Researcher: The target is a bacterial DUF3870 domain-containing protein: MKEIKTVYFISYAKLPNNTSAGALLDYIGLGLYIDYQSGMIEDVAITLLTDEAKLYLKDLMVGFNLHERPLDELVQRIEFHYHGMSQKAIIVVLKAVYERYCHWKKENPTI

The starting binder is a nanobody, numbered sequentially: DVQLQESGGGLVQAGGSLRLSCAASGSVSSMDSMGWWRQAPGKEREFVARITRTGYTSLADSVKGRFTISIDSAENTLALQMNRLKPEDTAVYYCFAVSRGKYWGQGTQVTVSS

This is the structural model for those sequences.
Amino acid sequence: MKEIKTVYFISYAKLPNNTSAGALLDYIGLGLYIDYQSGMIEDVAITLLTDEAKLYLKDLMVGFNLHERPLDELVQRIEFHYHGMSQKAIIVVLKAVYERYCHWKKENPTI
Amino acid sequence: DVQLQESGGGLVQAGGSLRLSCAASGSVSSMDSMGWWRQAPGKEREFVARITRTGYTSLADSVKGRFTISIDSAENTLALQMNRLKPEDTAVYYCFAVSRGKYWGQGTQVTVSS
């Protein structure tokens, strides 16, 4: 049986600052495209950031393996390399997406 | 820490080709991703291409169909094949690799003359 091995999980977190962007939307969204067989992040969707900031964050996250490595390694990578005002919100939402993925994976252990 | 060194830059006429290489001190097959950014004089750095360990690639719209990114595990290098070069491709090209952290090379100059 052939199946699509990519799943998409998205969550949102409140922005920590009342900048113009935060005042207008209040939330930042982060979505992960995950190969559920290998655990690799294939792509990332991010709201509200400039295209350059999105691409920079994608560099950090795409290719990380959620099955082989603890999420804290990815969190630390973001903390060290990305110093935008949305950093904490991105980390909060990344943890939320990860937990939703882990729950889904646990409930779907085969194939 | 990963040390990265670019090579293959230079001067080329418009319509020509160049192949950039990026040598890494660690195994290229163990990196989560590798890729290229570029910076033209007076401009912000822009994304060019990214490749993962499994060969998933992403390219900037401005280079799609002209540039190809690849990993050569035998030579332990990342390559960027640049075809049909335009004067707008003139920039310093920086290799990056991501493993525990994000690492950058020193850059190599590409100049495309009309």

Where do they meet?

Modeller: The nanobody's CDR loops and framework cover the target's helical residues around Asp59 and Arg77, loop residues Val62, Gly63 and Arg69, and strand residues Met40 and Glu42. All structures and binding effects here are computed, not observed. Each candidate is compared with the parent, the best design so far.

Researcher: Suppose Ser33Asp/Thr54Arg were introduced. What would happen to binding?

Modeller: It would probably weaken sharply. Ser33 in CDR1 hydrogen-bonds to target Asp59's backbone, and Thr54 in CDR2 touches target Met40. Aspartate might be repelled by Asp59, but no reliable pose emerges to confirm that.

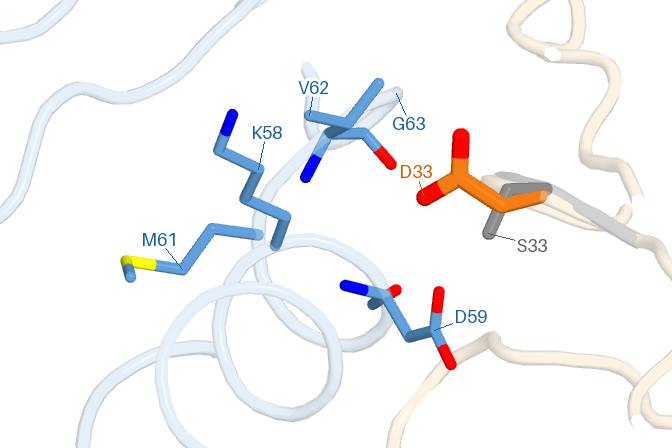
Ser33Asp overlaid on the parent's pose near target Asp59 and Val62, with the old side chain gray, the new orange and the target blue. These views use one predicted model apiece and draw its polar contacts as dashes; the text follows the consensus of the predictions, so the two can differ.

Researcher: How would Thr54Val/Val98Leu change the interaction?

Modeller: It would likely be much weaker. Position 54 loses its hydroxyl beside target Met40, while CDR3's Val98, against target Arg77, grows. The complex becomes too uncertain to say which matters.

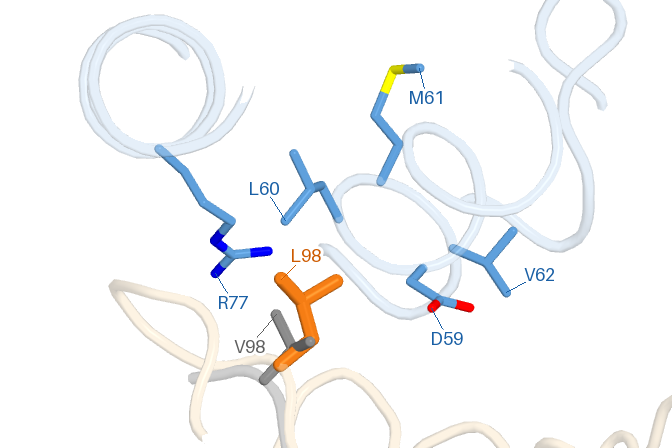
Val98Leu overlaid on the parent's pose near target Asp59 and Arg77.

Researcher: My colleague thinks Arg50Tyr/Ser99Thr binds more poorly. True?

Modeller: Yes, far more poorly, by prediction. CDR2's Arg50 forms a salt bridge with target Asp59 and hydrogen-bonds to target Leu55's backbone; tyrosine cannot supply that charge. CDR3's Ser99 bonds to target Arg77 through backbone, which threonine could preserve.

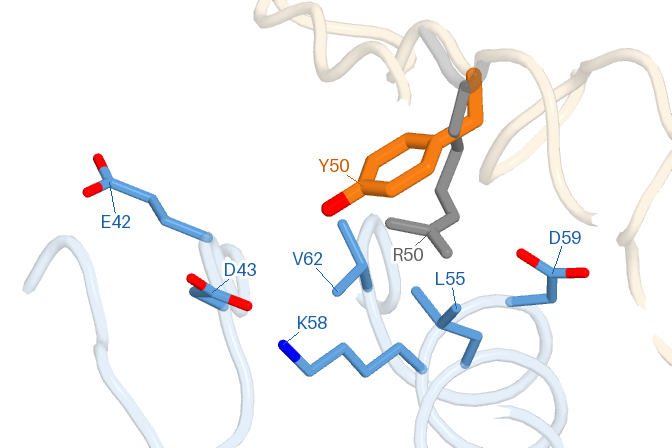
Arg50Tyr overlaid on the parent's pose near target Leu55 and Asp59.

Researcher: Suppose we take Asp32Ile/Thr52Ala?

Modeller: Expect much weaker binding. CDR1's Asp32 forms salt bridges with target Arg69 and Arg77, which isoleucine cannot do. In CDR2, alanine offers less surface than Thr52 to target Val62 and Gly63.

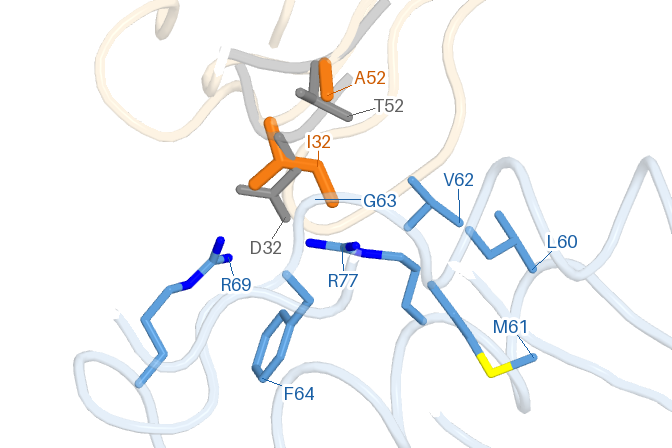
Asp32Ile/Thr52Ala overlaid on the parent's pose near target Val62, Arg69 and Arg77.

Researcher: What would Asp32Asn/Arg53Leu do?

Modeller: Probably weaken binding greatly. Asparagine keeps aspartate's shape without its charge. CDR2's Arg53 only grazes target Gly63, Asn65 and Glu68, so I suspect the lost salt bridges at 32.

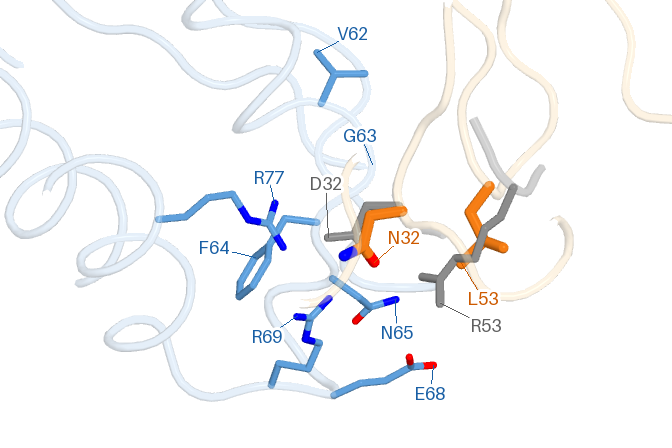
Asp32Asn/Arg53Leu overlaid on the parent's pose near target Glu68, Arg69 and Arg77.

Researcher: Is Asp32Leu/Arg50Asp a poorer binder than the parent?

Modeller: Yes, the predicted drop is large. Leucine offers the target's arginines no countercharge, and Asp50 would face target Asp59 with like charge.

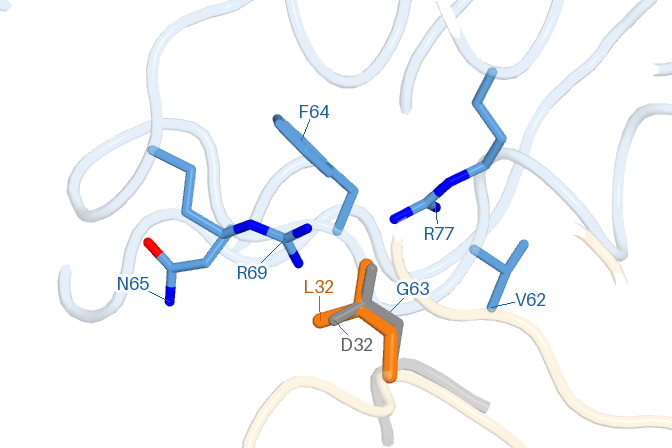
Asp32Leu overlaid on the parent's pose near target Arg69 and Arg77.

Researcher: Suppose Ser33Asn/Ser99Thr were introduced?

Modeller: Binding would likely improve, making this the parent. Asn33 keeps the hydrogen bond to target Asp59's backbone and adds one to target Val62's, plausibly through its longer reach. Thr99 retains the backbone bond to target Arg77, although binder Lys102 stops resting against target His81. Threonine's acceptance here points to Arg50Tyr as the earlier problem.

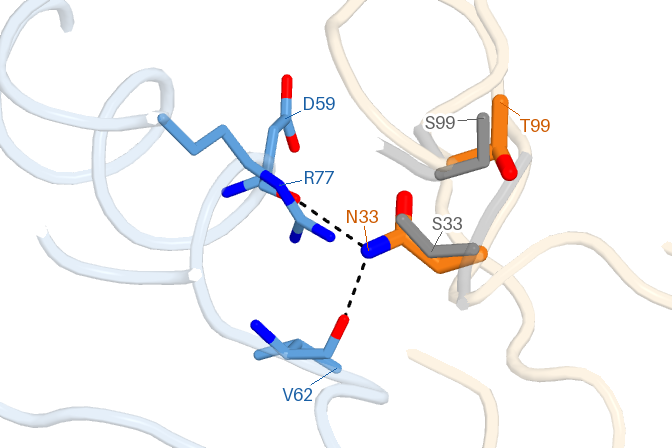
Ser33Asn/Ser99Thr with target Asp59, Val62 and Arg77.

Researcher: How would Asp32Glu/Arg50Ser/Arg53Asn/Phe96Tyr affect the interaction?

Modeller: It should weaken severely. Glutamate keeps the charge at 32 but lengthens it, and CDR3's Phe96 gains a hydroxyl near target Asp59. Arg50's salt bridge becomes impossible, as does the one Arg53 makes with target Glu68 in this parent.

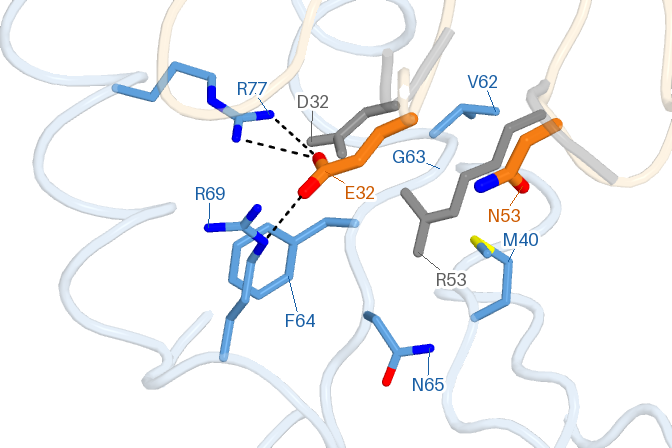
Asp32Glu and Arg53Asn with target Gly63, Arg69 and Arg77.

Researcher: My colleague expects poorer binding from Arg53Gly/Tyr56Asp/Val98Gly/Arg100Gly. Do you?

Modeller: Yes, much poorer in the prediction. The glycines remove side chains facing target Glu68 and Arg77 and may loosen the loops. Aspartate replaces CDR2's Tyr56 beside target Glu42, inviting repulsion.

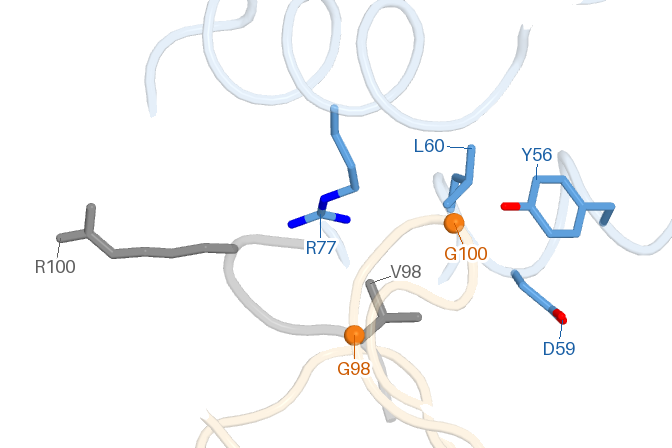
Arg100Gly and Val98Gly overlaid on the parent's pose near target Asp59 and Arg77.

Researcher: Suppose we make Tyr56Leu/Arg100Met?

Modeller: Binding would likely strengthen, and both mutations carry forward. Leu56 still lies against target Glu42. In CDR3, Arg100's backbone bond to target Arg77 gives way to Met100's faint contact with Arg69 and Arg77. The contacts don't explain the gain, though removing positive charge near those arginines may help.

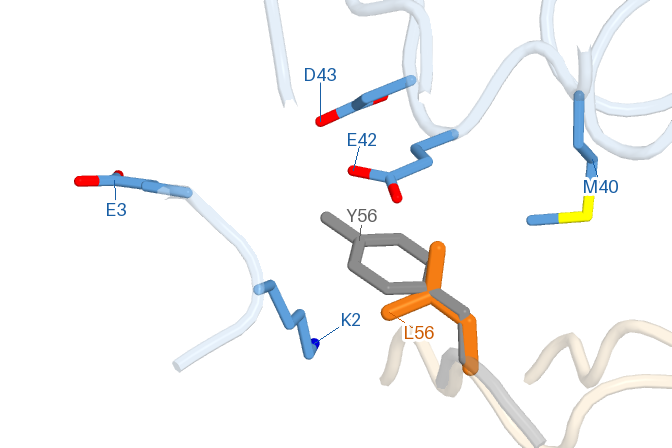
Tyr56Leu with target Met40 and Glu42.

Researcher: How would Asp32Glu/Arg53Trp/Thr54Arg/Thr57Val change things?

Modeller: Predicted binding falls steeply. Trp53 cannot pair with target Glu68, Arg54 brings bulk beside target Met40, and Glu32 may misplace its charge. CDR2's Thr57 has no lasting target contact to lose.

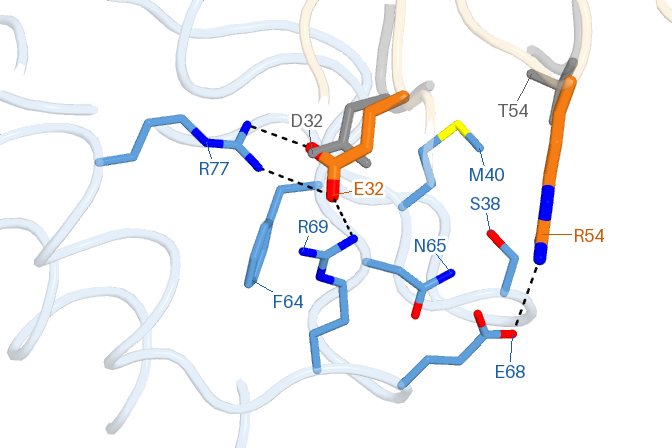
Asp32Glu and Thr54Arg with target Met40, Arg69 and Arg77.

Researcher: Does Asp32Leu/Arg50Leu/Thr57Tyr/Met100Val bind more poorly?

Modeller: Yes, it is modelled as far weaker. Positions 57 and 100 contribute little contact, so the likelier cause is leucine replacing the charged partners of target Asp59, Arg69 and Arg77.

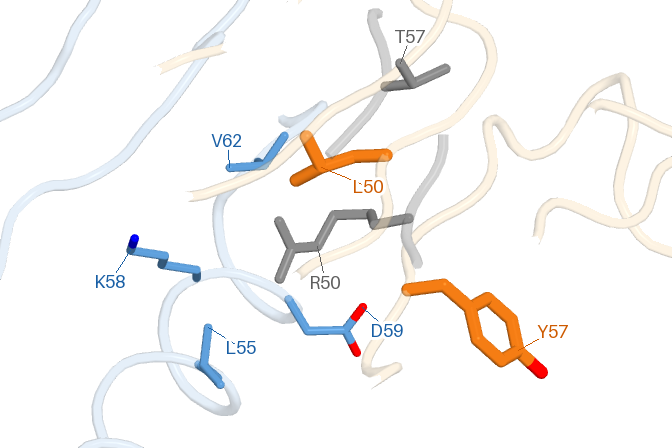
Arg50Leu and Thr57Tyr with target Leu55 and Asp59.

Researcher: Suppose Thr52Ile/Thr99Gly were introduced?

Modeller: Binding would probably weaken. Thr52 touches target Met40 in this parent, whereas Ile52 settles against target Val62 and Gly63, and binder Arg53 loses its salt bridge to target Glu68. Gly99 keeps the backbone bond to target Arg77 but may make CDR3 floppier.

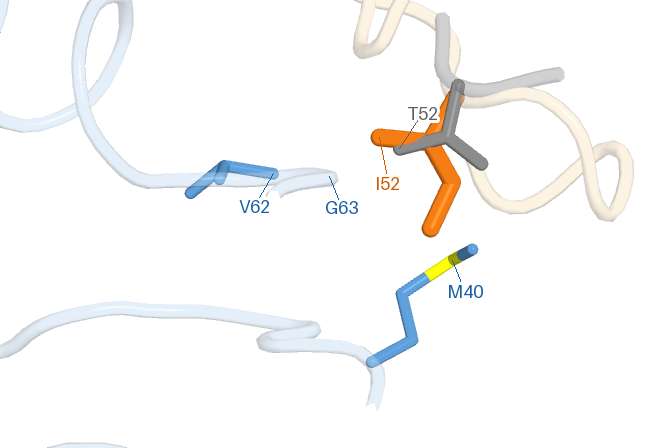
Thr52Ile with target Met40, Val62 and Gly63.

Researcher: What would Asn33Asp/Phe96Met/Thr99Leu/Gly101Asp do?

Modeller: Likely weaken binding drastically. Unlike asparagine, Asp33 cannot donate side-chain hydrogen bonds to the backbone of target Asp59 and Val62. The rest alter CDR3 beside target Asp59, Arg77 and His81, and their effects cannot be separated.

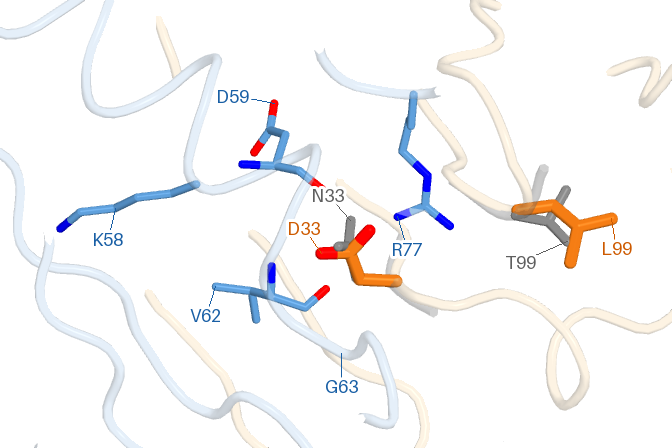
Asn33Asp and Thr99Leu overlaid on the parent's pose near target Asp59, Val62 and Arg77.

Researcher: My colleague thinks Thr52Tyr/Arg53His is a poorer binder. Your opinion?

Modeller: The prediction agrees, by a wide margin. Tyrosine may be too large beside target Met40, and the shorter, mostly neutral histidine is unlikely to keep the salt bridge to target Glu68.

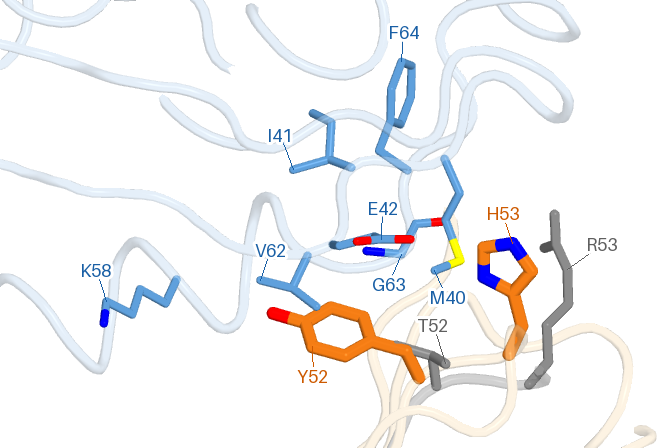
Thr52Tyr/Arg53His overlaid on the parent's pose near target Met40 and Val62.

Researcher: Suppose we introduce Arg53Lys/Phe96Ile/Thr99Ser/Lys102Arg?

Modeller: Binding would likely improve, so this becomes the parent. In CDR3, Arg102 keeps lysine's salt bridge to target Asp59, contacts with target Tyr56 and Leu60, and backbone bond to target His81, and now also rests against His81. Ile96 only brushes Asp59, perhaps making room for framework Trp37, which gains packing against target Tyr56 and Asp59. Ser99 keeps its backbone bond. Lys53 lets go of target Glu68, so that salt bridge appears dispensable. No single mutation can take the credit.

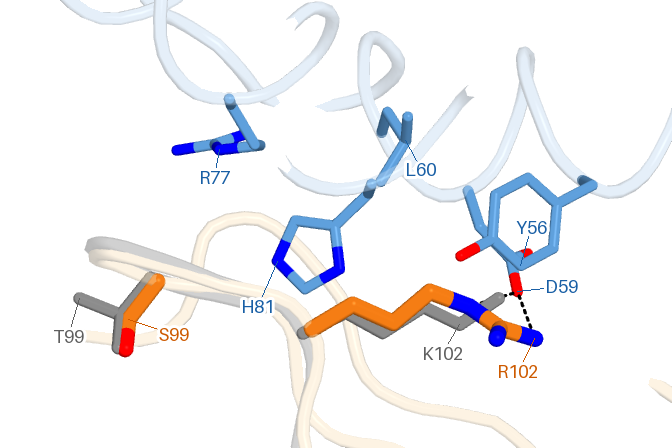
Lys102Arg and Thr99Ser with target Asp59, Arg77 and His81.

Researcher: How would Asp32Phe/Arg50Asp/Val98Ile/Ser99Asp alter the interaction?

Modeller: It would probably be far weaker. Phe32 cannot form salt bridges, and Asp50 would oppose target Asp59. Those changes may mask any effect of Ile98 or Asp99 beside target Arg77.

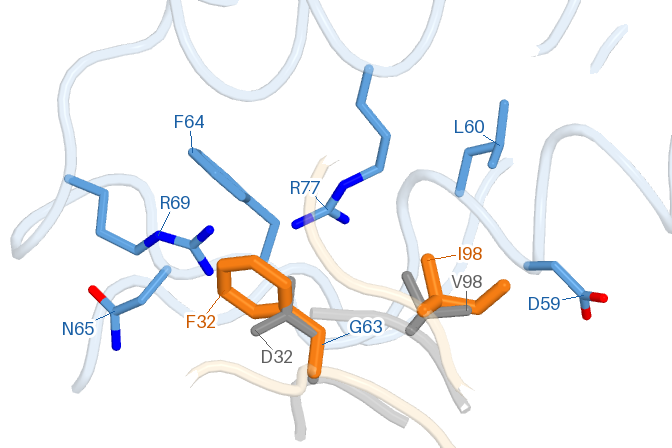
Asp32Phe and Val98Ile overlaid on the parent's pose near target Arg69 and Arg77.

Researcher: Is Leu56Phe/Ile96His/Val98Pro/Arg102Tyr weaker than the parent?

Modeller: Yes, much weaker, as modelled. Tyr102 gives up the charge paired with target Asp59, and Pro98 could distort CDR3 against Asp59 and Arg77. Rings at 56 and 96 are less suspect, since earlier parents had them.

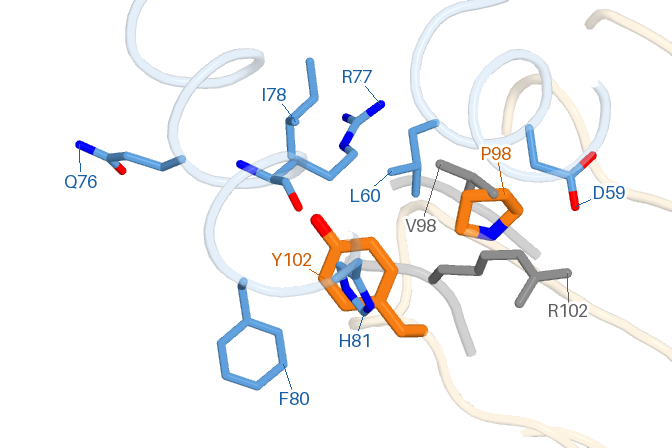
Arg102Tyr and Val98Pro overlaid on the parent's pose near target Asp59, Arg77 and His81.

Researcher: Suppose Asp32His/Ser99Ala were introduced?

Modeller: Expect binding to weaken greatly. Alanine could keep the backbone bond to target Arg77, as glycine did, so I suspect histidine's inability to pair with the target's arginines.

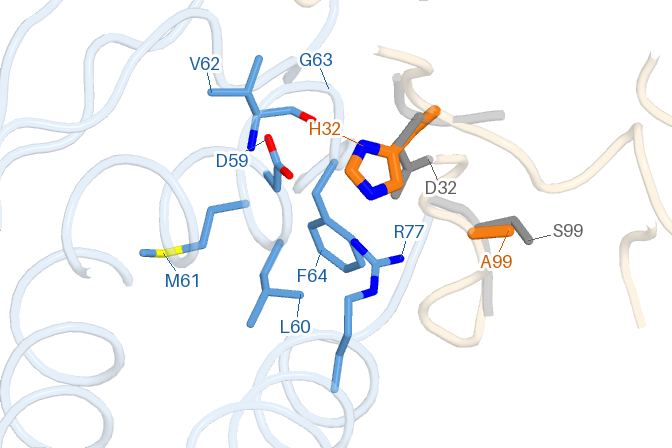
Asp32His/Ser99Ala overlaid on the parent's pose near target Gly63 and Arg77.

Researcher: Which design comes out best?

Modeller: The one carrying Ser33Asn/Arg53Lys/Tyr56Leu/Phe96Ile/Arg100Met/Lys102Arg, with position 99 back to serine. Its interface is confidently modelled, and it is predicted to bind far better than the start: DVQLQESGGGLVQAGGSLRLSCAASGSVSSMDNMGWWRQAPGKEREFVARITKTGLTSLADSVKGRFTISIDSAENTLALQMNRLKPEDTAVYYCIAVSMGRYWGQGTQVTVSS

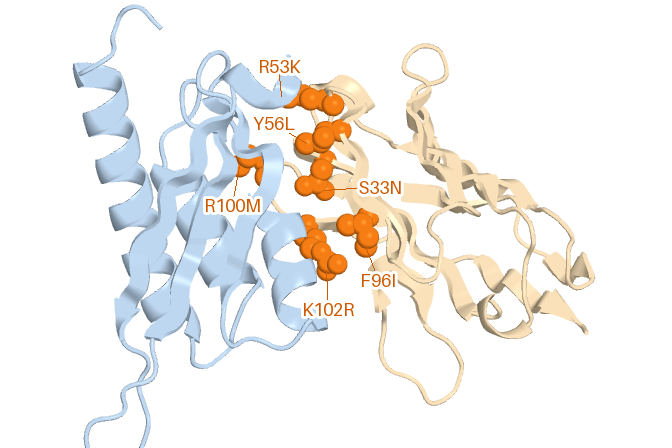
The final complex, target pale blue and binder pale orange, with side chains that differ from the start as orange spheres.

Researcher: What does this target want from a binder?

Modeller: The predictions favor complementary charges: Arg50 and a basic residue at 102 around target Asp59, and Asp32 facing target Arg69 and Arg77. Every candidate replacing Asp32 or Arg50 fares far worse, though always alongside other mutations.

They also favor a neutral hydrogen-bond donor such as asparagine at 33, and serine or threonine at 99, whose backbone holds target Arg77. Framework Trp37 and Phe47, never varied, cover target Leu55. Thr54, Leu56 and Val98 supply modest-sized packing against target Met40, Glu42 and Arg77, respectively.

More tentatively, they argue against acids at 33, 50 or 56, near the target's own acids, and against larger side chains at 52 or 54.